The target is a flavohemoprotein, or possibly a single domain of one. Its binding site is a mostly helical surface, with a hydrophobic middle bordered by loops and polar side chains.

Target sequence: MEQSDSDMVFQSYGRCCNNEEFFKDFYDRFMGSSADIRNLFANTDMKAQRHLLRNGIMQLVLYARGMSDTKLRALGKSHDRTGYNIRPEWYRLWLDALIATLRQHDSEFSPEIEAAWNRAITPGIDIIRQAY

Starting design, a 66-residue minibinder: MMTALELIADIAELLRENPGLDKGYAAHLRNILSHMREYVADGEADKARKVLTSTRATLKRRIAAQ

A model of the two together, with the target as the first chain:
Amino acid sequence: MEQSDSDMVFQSYGRCCNNEEFFKDFYDRFMGSSADIRNLFANTDMKAQRHLLRNGIMQLVLYARGMSDTKLRALGKSHDRTGYNIRPEWYRLWLDALIATLRQHDSEFSPEIEAAWNRAITPGIDIIRQAY
Amino acid sequence: MMTALELIADIAELLRENPGLDKGYAAHLRNILSHMREYVADGEADKARKVLTSTRATLKRRIAAQ
Repeated sequence: MEQSDSDMVFQSYGRCCNNEEFFKDFYDRFMGSSADIRNLFANTDMKAQRHLLRNGIMQLVLYARGMSDTKLRALGKSHDRTGYNIRPEWYRLWLDALIATLRQHDSEFSPEIEAAWNRAITPGIDIIRQAY
Repeated sequence: MMTALELIADIAELLRENPGLDKGYAAHLRNILSHMREYVADGEADKARKVLTSTRATLKRRIAAQ
């Protein structure tokens, strides 16, 4: 039976998100992708940051499943140039790190699931990025 | 038809009744319920009901398969 992109993503994330190493491995990749990103997190409590990541990914997944963009707009405001100043080009690095981490952690990962993730969460990422 | 709040309550009860479920999967569902309570409080009960309906169906299949 073929599943929708949002359903595949929902189930894929559910297989990964109960392992704390998923979020640690994500940040290793993300911070390793750019010295500016590593500097952004230099004094961050990374345990707290992994909790925020867990919630943010869920908000993207639930938006893909049909929830409103209200929480994503709030994330965009906090990450724009008046808040944390998260540069728009870093969201591609963020997505690349997420996909690589999913490939490592999701025992069912496949090109089909990878494509589903890219299609399903890009609209939500765009909402966050466009607030810059 | 169940409301979003009734679905949240029923999913929570199914989790309590089935402590043999994979702990990671149960934790994932509890996180979903936490987010859904917030969406319902924000006036998105109809959207939440649709997501919760499919979530409950999947949970019941997992319970039946254990």

The binder's second helix lays H28, I32, H35, M36 and Y39 along a strip running from target F10 and G14, across target M58 and L62, to target M67 and K71. Its third helix meets target R65, M67 and S68. Below, target residues are labelled as such, and all others are the binder's. Each candidate is made from, and compared with, the best design so far, called the parent. All structures and outcomes here are computed predictions, untested by experiment.

## V51S

In the V51S variant, predicted recognition of the target is poorer than in the parent. Valine on the third helix rests against target R65, whereas serine only grazes it, and the hydrogen bond from S54 to that arginine also disappears. Valine may support the arginine's aliphatic stem and so position its polar tip. The swap is dropped.

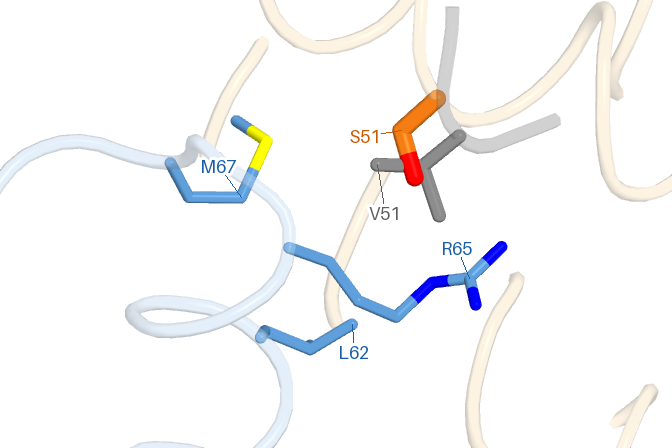
V51S beside target L62, R65 and M67, with the old side chain in gray, the new one in orange and target residues in blue. Throughout, dashed lines are the polar contacts of just the one model drawn; the discussion ignores those that don't recur across predictions.

## E38G and E44Q

The computed read on E38G with E44Q is a probable loss in affinity. Glycine gives up the salt bridge to target K71, while glutamine at 44 preserves the hydrogen bonding to target S68. Suspicion therefore falls on position 38, where glycine also suits a helix poorly, though the swaps are not separated. Neither is kept.

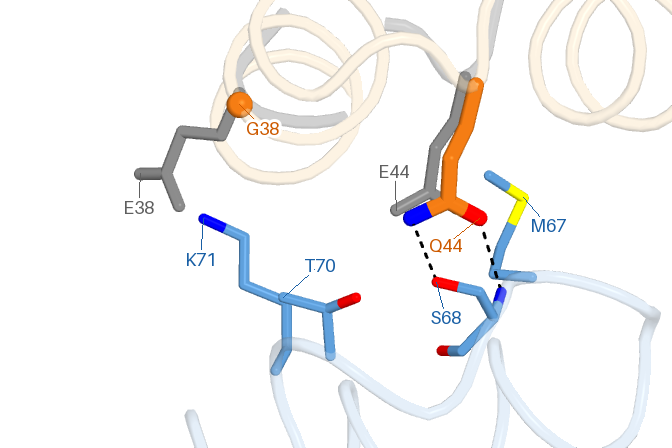
E44Q and E38G with target M67, S68, T70 and K71.

## N31F and K47R

Versus the parent, the candidate with N31F and K47R is predicted to bind better. Asparagine at 31 hardly reaches the target, but phenylalanine lies against target C17, R54, N55 and M58. Arginine at 47 retains lysine's contact with target M67, reaches target S68 and hydrogen-bonds to the backbone of target G66. Either the added burial or the firmer hold on the loop could explain the gain. Both swaps carry forward.

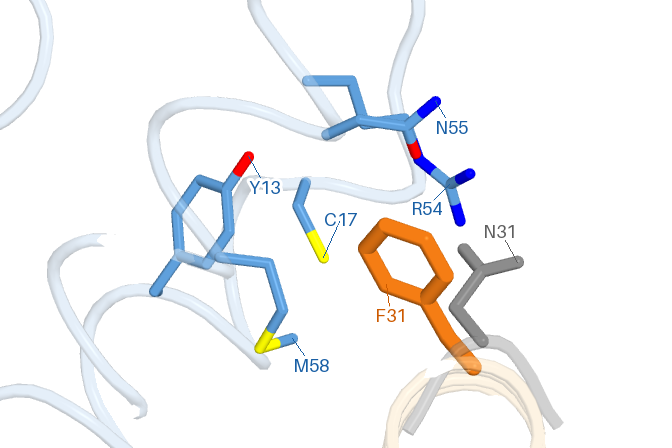
N31F among target Y13, C17, R54, N55 and M58.

## H28N and A48S

For the variant with H28N and A48S, the modelled interface is weaker than the parent's. Asparagine keeps histidine's hydrogen bond to the backbone of target F10, but trades contact with target Y13 for target C17. Position 48 skims target M67 as either alanine or serine. Losing the ring at 28 is a plausible cause, although serine's lower helix preference may contribute. The parent stays.

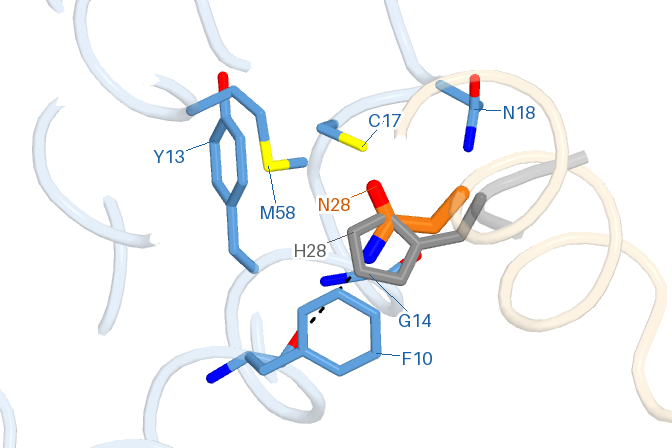
H28N near target F10, Y13, G14 and C17.

## A48I

In the A48I variant, predicted recognition is far poorer than in the parent. Isoleucine presses against target M67, which alanine only brushes, so the contacts alone do not explain the loss. A bulky, branched side chain may crowd the place where the target loop meets the binder's helices. Alanine stays.

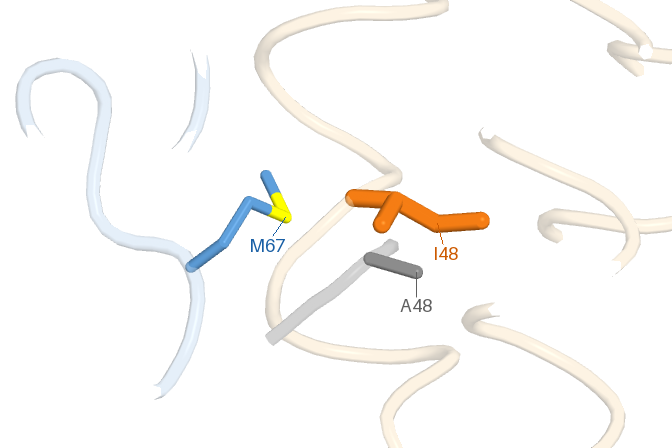
A48I next to target M67.

## F31D, Y39Q and R47I

Together, F31D, Y39Q and R47I are expected to cause a large loss in affinity. The candidate cannot be placed reliably on the target, so its new contacts are unknown. It gives up the ring against target M58, the ring spanning target L62, M67 and K71, and the arginine bonded to target G66. That probably removes too much support at once, and the swaps are discarded.

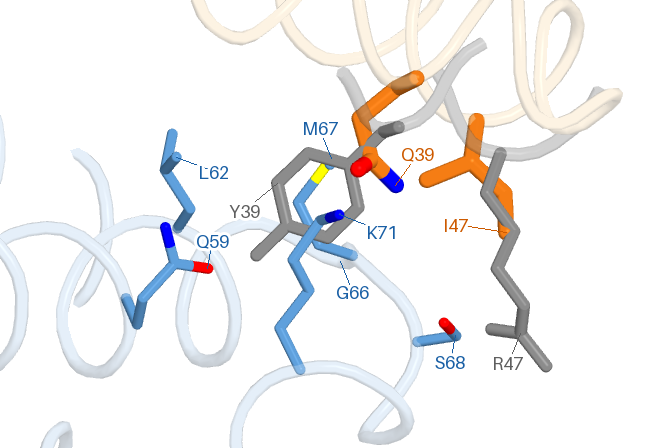
Y39Q and R47I with target L62, G66, M67, S68 and K71.

## L29Y and F31Q

Versus the parent, L29Y with F31Q is predicted to bind about equally well. Tyrosine at 29 contacts target F10 as leucine does, while glutamine largely withdraws from the patch that F31 covers. Elsewhere, H28 picks up target F10 and V51 picks up target G66. Either these changes compensate, or the ring at 31 matters less than its contacts suggest. The parent is retained.

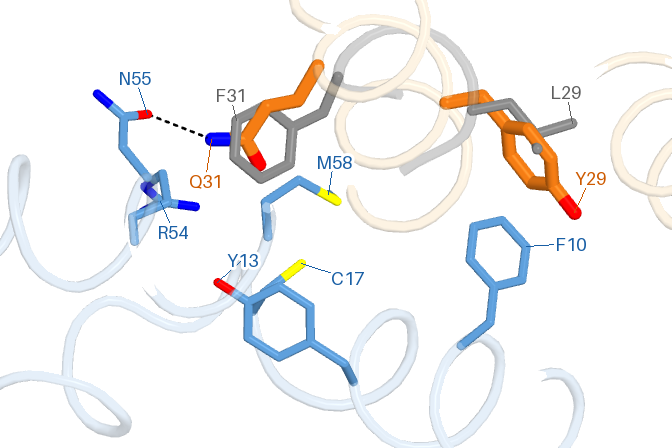
F31Q and L29Y with target F10, C17, R54, N55 and M58.

## I32V

For the I32V variant, the modelled interface is stronger than the parent's. Valine is one carbon smaller and touches the same target residues, F10 and M58. Nearby, H28 shifts from target Y13 to target F10, while farther along E44 settles against target M67 and S68. The smaller hydrophobic side chain may let the helix seat more comfortably. This candidate becomes the parent.

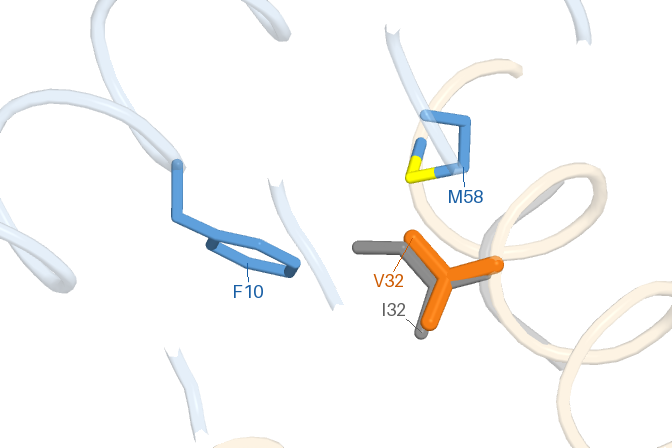
I32V against target F10 and M58.

## H28V, H35Q and E38W

With H28V, H35Q and E38W, predicted recognition is far poorer than in the parent. Valine cannot make histidine's hydrogen bond to the backbone of target F10. Glutamine at 35 bonds to target Q59 and K71 but leaves target N55 and M58, and tryptophan touches target K71 without pairing with its charge. The new hydrogen bonds apparently cannot offset losses spread along the helix. None of the swaps is kept.

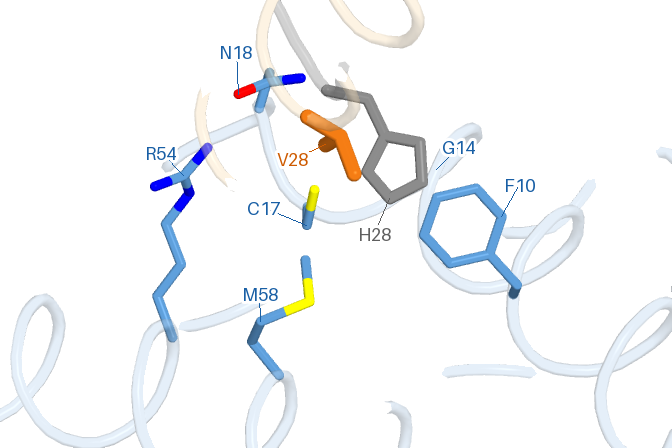
H28V near target F10, G14, C17 and M58.

## G24E

The prediction for G24E is probably no real difference in affinity. Position 24 hydrogen-bonds to target N18 through its own backbone, which glutamate offers just as glycine does. The added side chain appears to find no partner, and the parent keeps glycine.

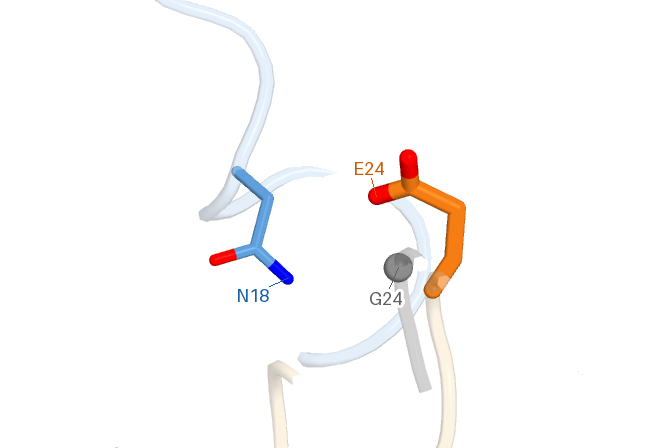
G24E beside target N18.

## Y25F, Y39Q and E44K

Versus the parent, the candidate with Y25F, Y39Q and E44K is predicted to bind far worse. Position 25 loses only a marginal contact with target Q11. Lysine at 44 forfeits the hydrogen bonding to target S68; glutamine at 39 takes it over, but abandons tyrosine's contacts with target L62 and K71. H35 and M36 lose contacts too, suggesting that the middle of the interface loosens. The parent stands.

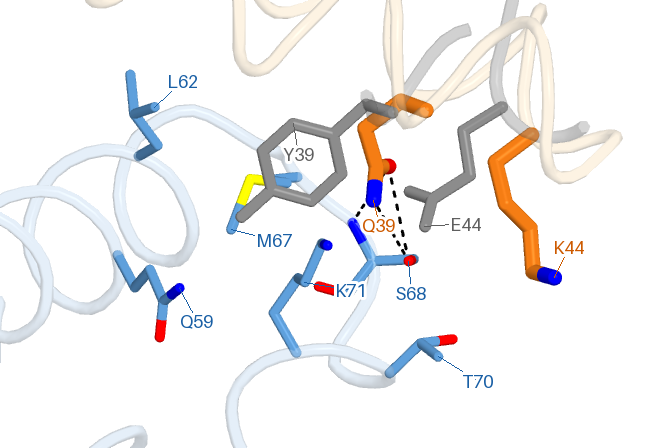
Y39Q and E44K with target L62, M67, S68 and K71.

## E38Q, Y39Q and R47I

For the variant with E38Q, Y39Q and R47I, the modelled interface is much weaker than the parent's. Neutral glutamine at 38 loses the salt bridge to target K71, and glutamine at 39 keeps only target M67 from tyrosine's partners. Isoleucine still leans on the loop but has no side-chain donor for the backbone of target G66. The damage may well be cumulative, and all three swaps are dropped.

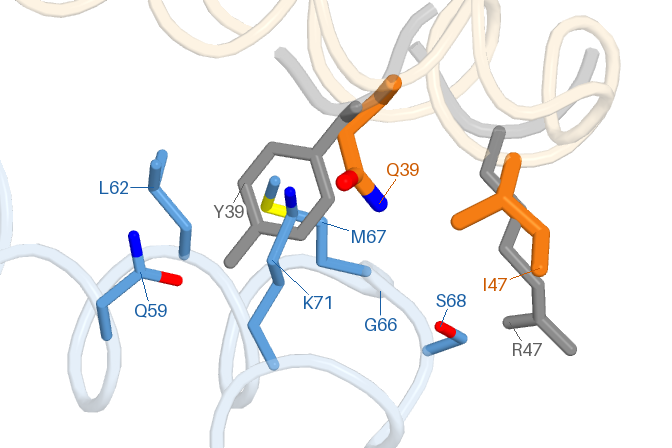
Y39Q and R47I near target L62, G66, M67, S68 and K71.

## D10E, H28Y and L33N

In the variant with D10E, H28Y and L33N, predicted recognition improves over the parent. Tyrosine at 28 keeps the hydrogen bond to the backbone of target F10, and its larger ring extends beyond target F10 and G14 to target Y13, C17 and M58. A glycine on a target helix leaves a shallow hollow that suits a flat ring. Positions 10 and 33 make no lasting target contact before or after, so H28Y is the likeliest contributor, though it is not tried alone. All three carry forward.

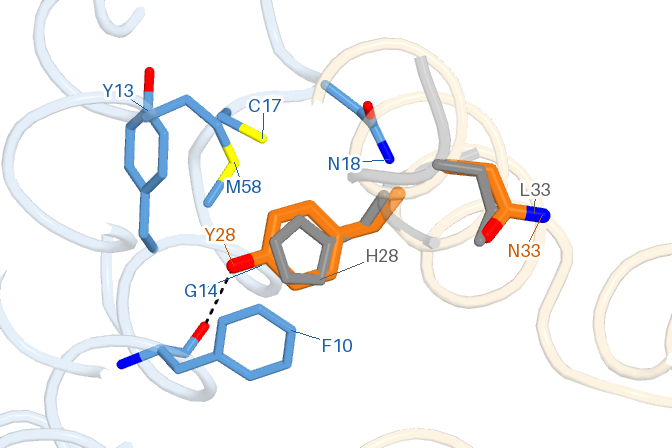
H28Y and L33N with target F10, Y13, G14, C17 and M58.

## H35D

The computed read on H35D is a probable drop in affinity. Histidine hydrogen-bonds to target N55 and lies across target M58 and L62. Aspartate bonds to target Q59 instead, keeping only target L62 of the old partners, and F31, V32 and Y39 also shed contacts. A short, charged side chain is probably a poor cover for this hydrophobic stretch. Histidine stays.

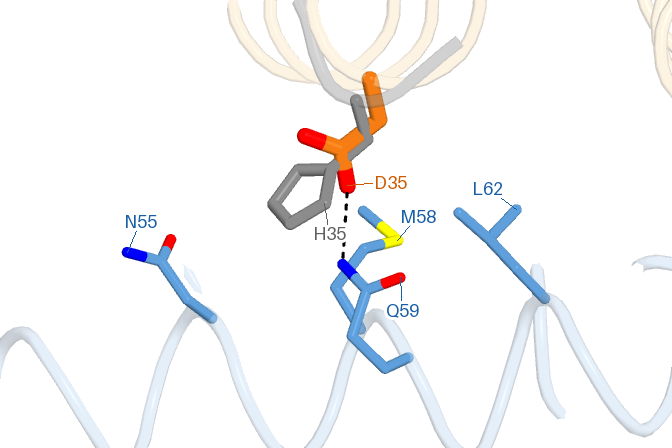
H35D among target N55, M58, Q59 and L62.

## Y28H and F31Y

Versus the parent, Y28H with F31Y is predicted to bind much worse. Histidine here lacks both the backbone hydrogen bond to target F10 and the contact with target Y13. Tyrosine at 31 gains hydrogen bonding to target N55 but leaves target C17. The result fits a preference for a larger ring at 28, though accommodating a hydroxyl at 31 may also carry a cost. Neither swap is kept.

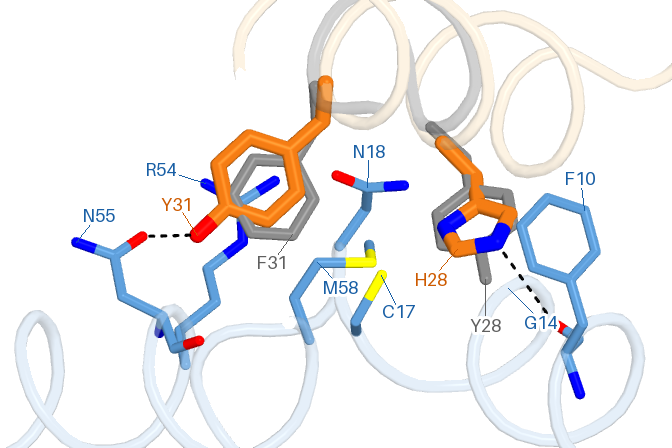
Y28H and F31Y with target F10, G14, C17, N55 and M58.

## F31E, E38I and Y39S

For the variant with F31E, E38I and Y39S, modelled binding is weaker than the parent's. Glutamate at 31 forms a salt bridge with target R54 but leaves target C17 and N55. Isoleucine removes the salt bridge to target K71, and serine at 39 scarcely reaches target M67. The new charge pair seems insufficient to repay the old one and the lost rings. The parent is unchanged.

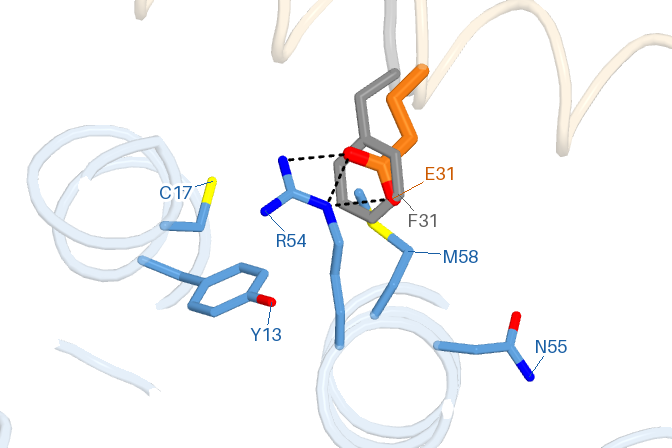
F31E near target C17, R54, N55 and M58.

## Y28N and R47Y

With Y28N and R47Y, predicted recognition is far poorer than in the parent. Asparagine touches only target F10 and G14 and makes no hydrogen bond there. Tyrosine at 47 stays against target M67 and S68 but loses the bond to target G66. Both ends of the interface thus give up a link to the target backbone, which may account for the size of the loss. The swaps are discarded.

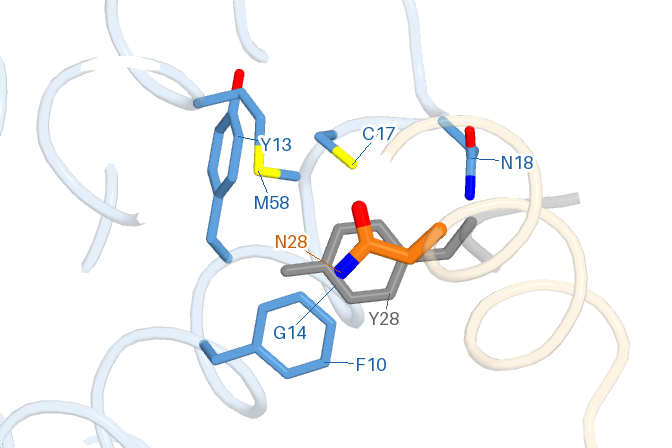
Y28N near target F10, Y13, G14, C17 and M58.

## G24K and Y28F

G24K with Y28F is expected to make no real difference to affinity. Lysine preserves the backbone hydrogen bond to target N18, as glutamate does. Phenylalanine loses the hydrogen bond to target F10 and the contact with target Y13, yet still covers target F10, G14, C17 and M58. This suggests that the ring matters more than the hydroxyl. The parent is retained.

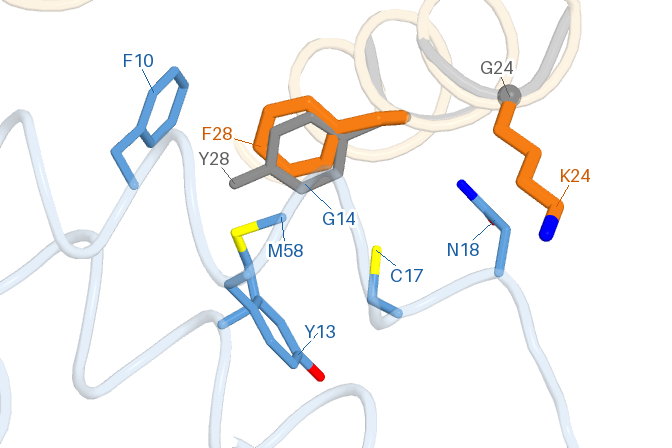
Y28F and G24K with target F10, Y13, G14, C17, N18 and M58.

## The final design

The best design overall is the candidate that introduces D10E, H28Y and L33N, having inherited N31F, K47R and I32V. It is predicted to bind far better than the starting design, and its interface is modelled with confidence.

Final sequence: MMTALELIAEIAELLRENPGLDKGYAAYLRFVNSHMREYVADGEADRARKVLTSTRATLKRRIAAQ

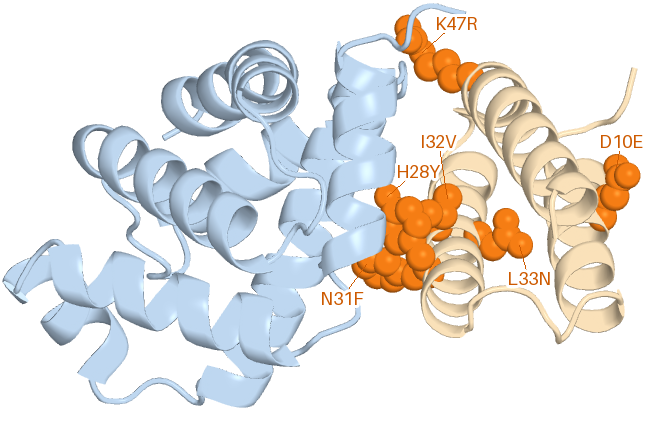
The final complex, with the target in pale blue, the binder in pale orange and side chains that differ from the start as orange spheres.

## What this target wants from a binder

The predictions favor a helix that covers the hydrophobic strip with rings and compact nonpolar side chains. Position 28 does best with tyrosine or phenylalanine over target G14, position 32 prefers valine to isoleucine, and histidine at 35 combines cover of target M58 and L62 with a bond to target N55. M36 and Y39 continue the cover to target M67. Every candidate replacing Y39 fares worse, although each carries other swaps. Phenylalanine fits at 31, but glutamine is tolerated there alongside L29Y.

Around that strip, the favored design pairs E38 and D42 with target K71, and makes hydrogen bonds from E44 to target S68, R47 to target G66, S54 to target R65 and R62 to target Q11. Position 24 works through its backbone and accepts either charge.

The predictions argue against isoleucine's bulk at 48, serine in place of valine at 51 and aspartate at 35. They also disfavor combinations that shrink the ring at 28 or strip away the polar contacts of 38, 44 and 47. An added contact is no assurance of better predicted binding, especially when it comes at the expense of hydrophobic cover.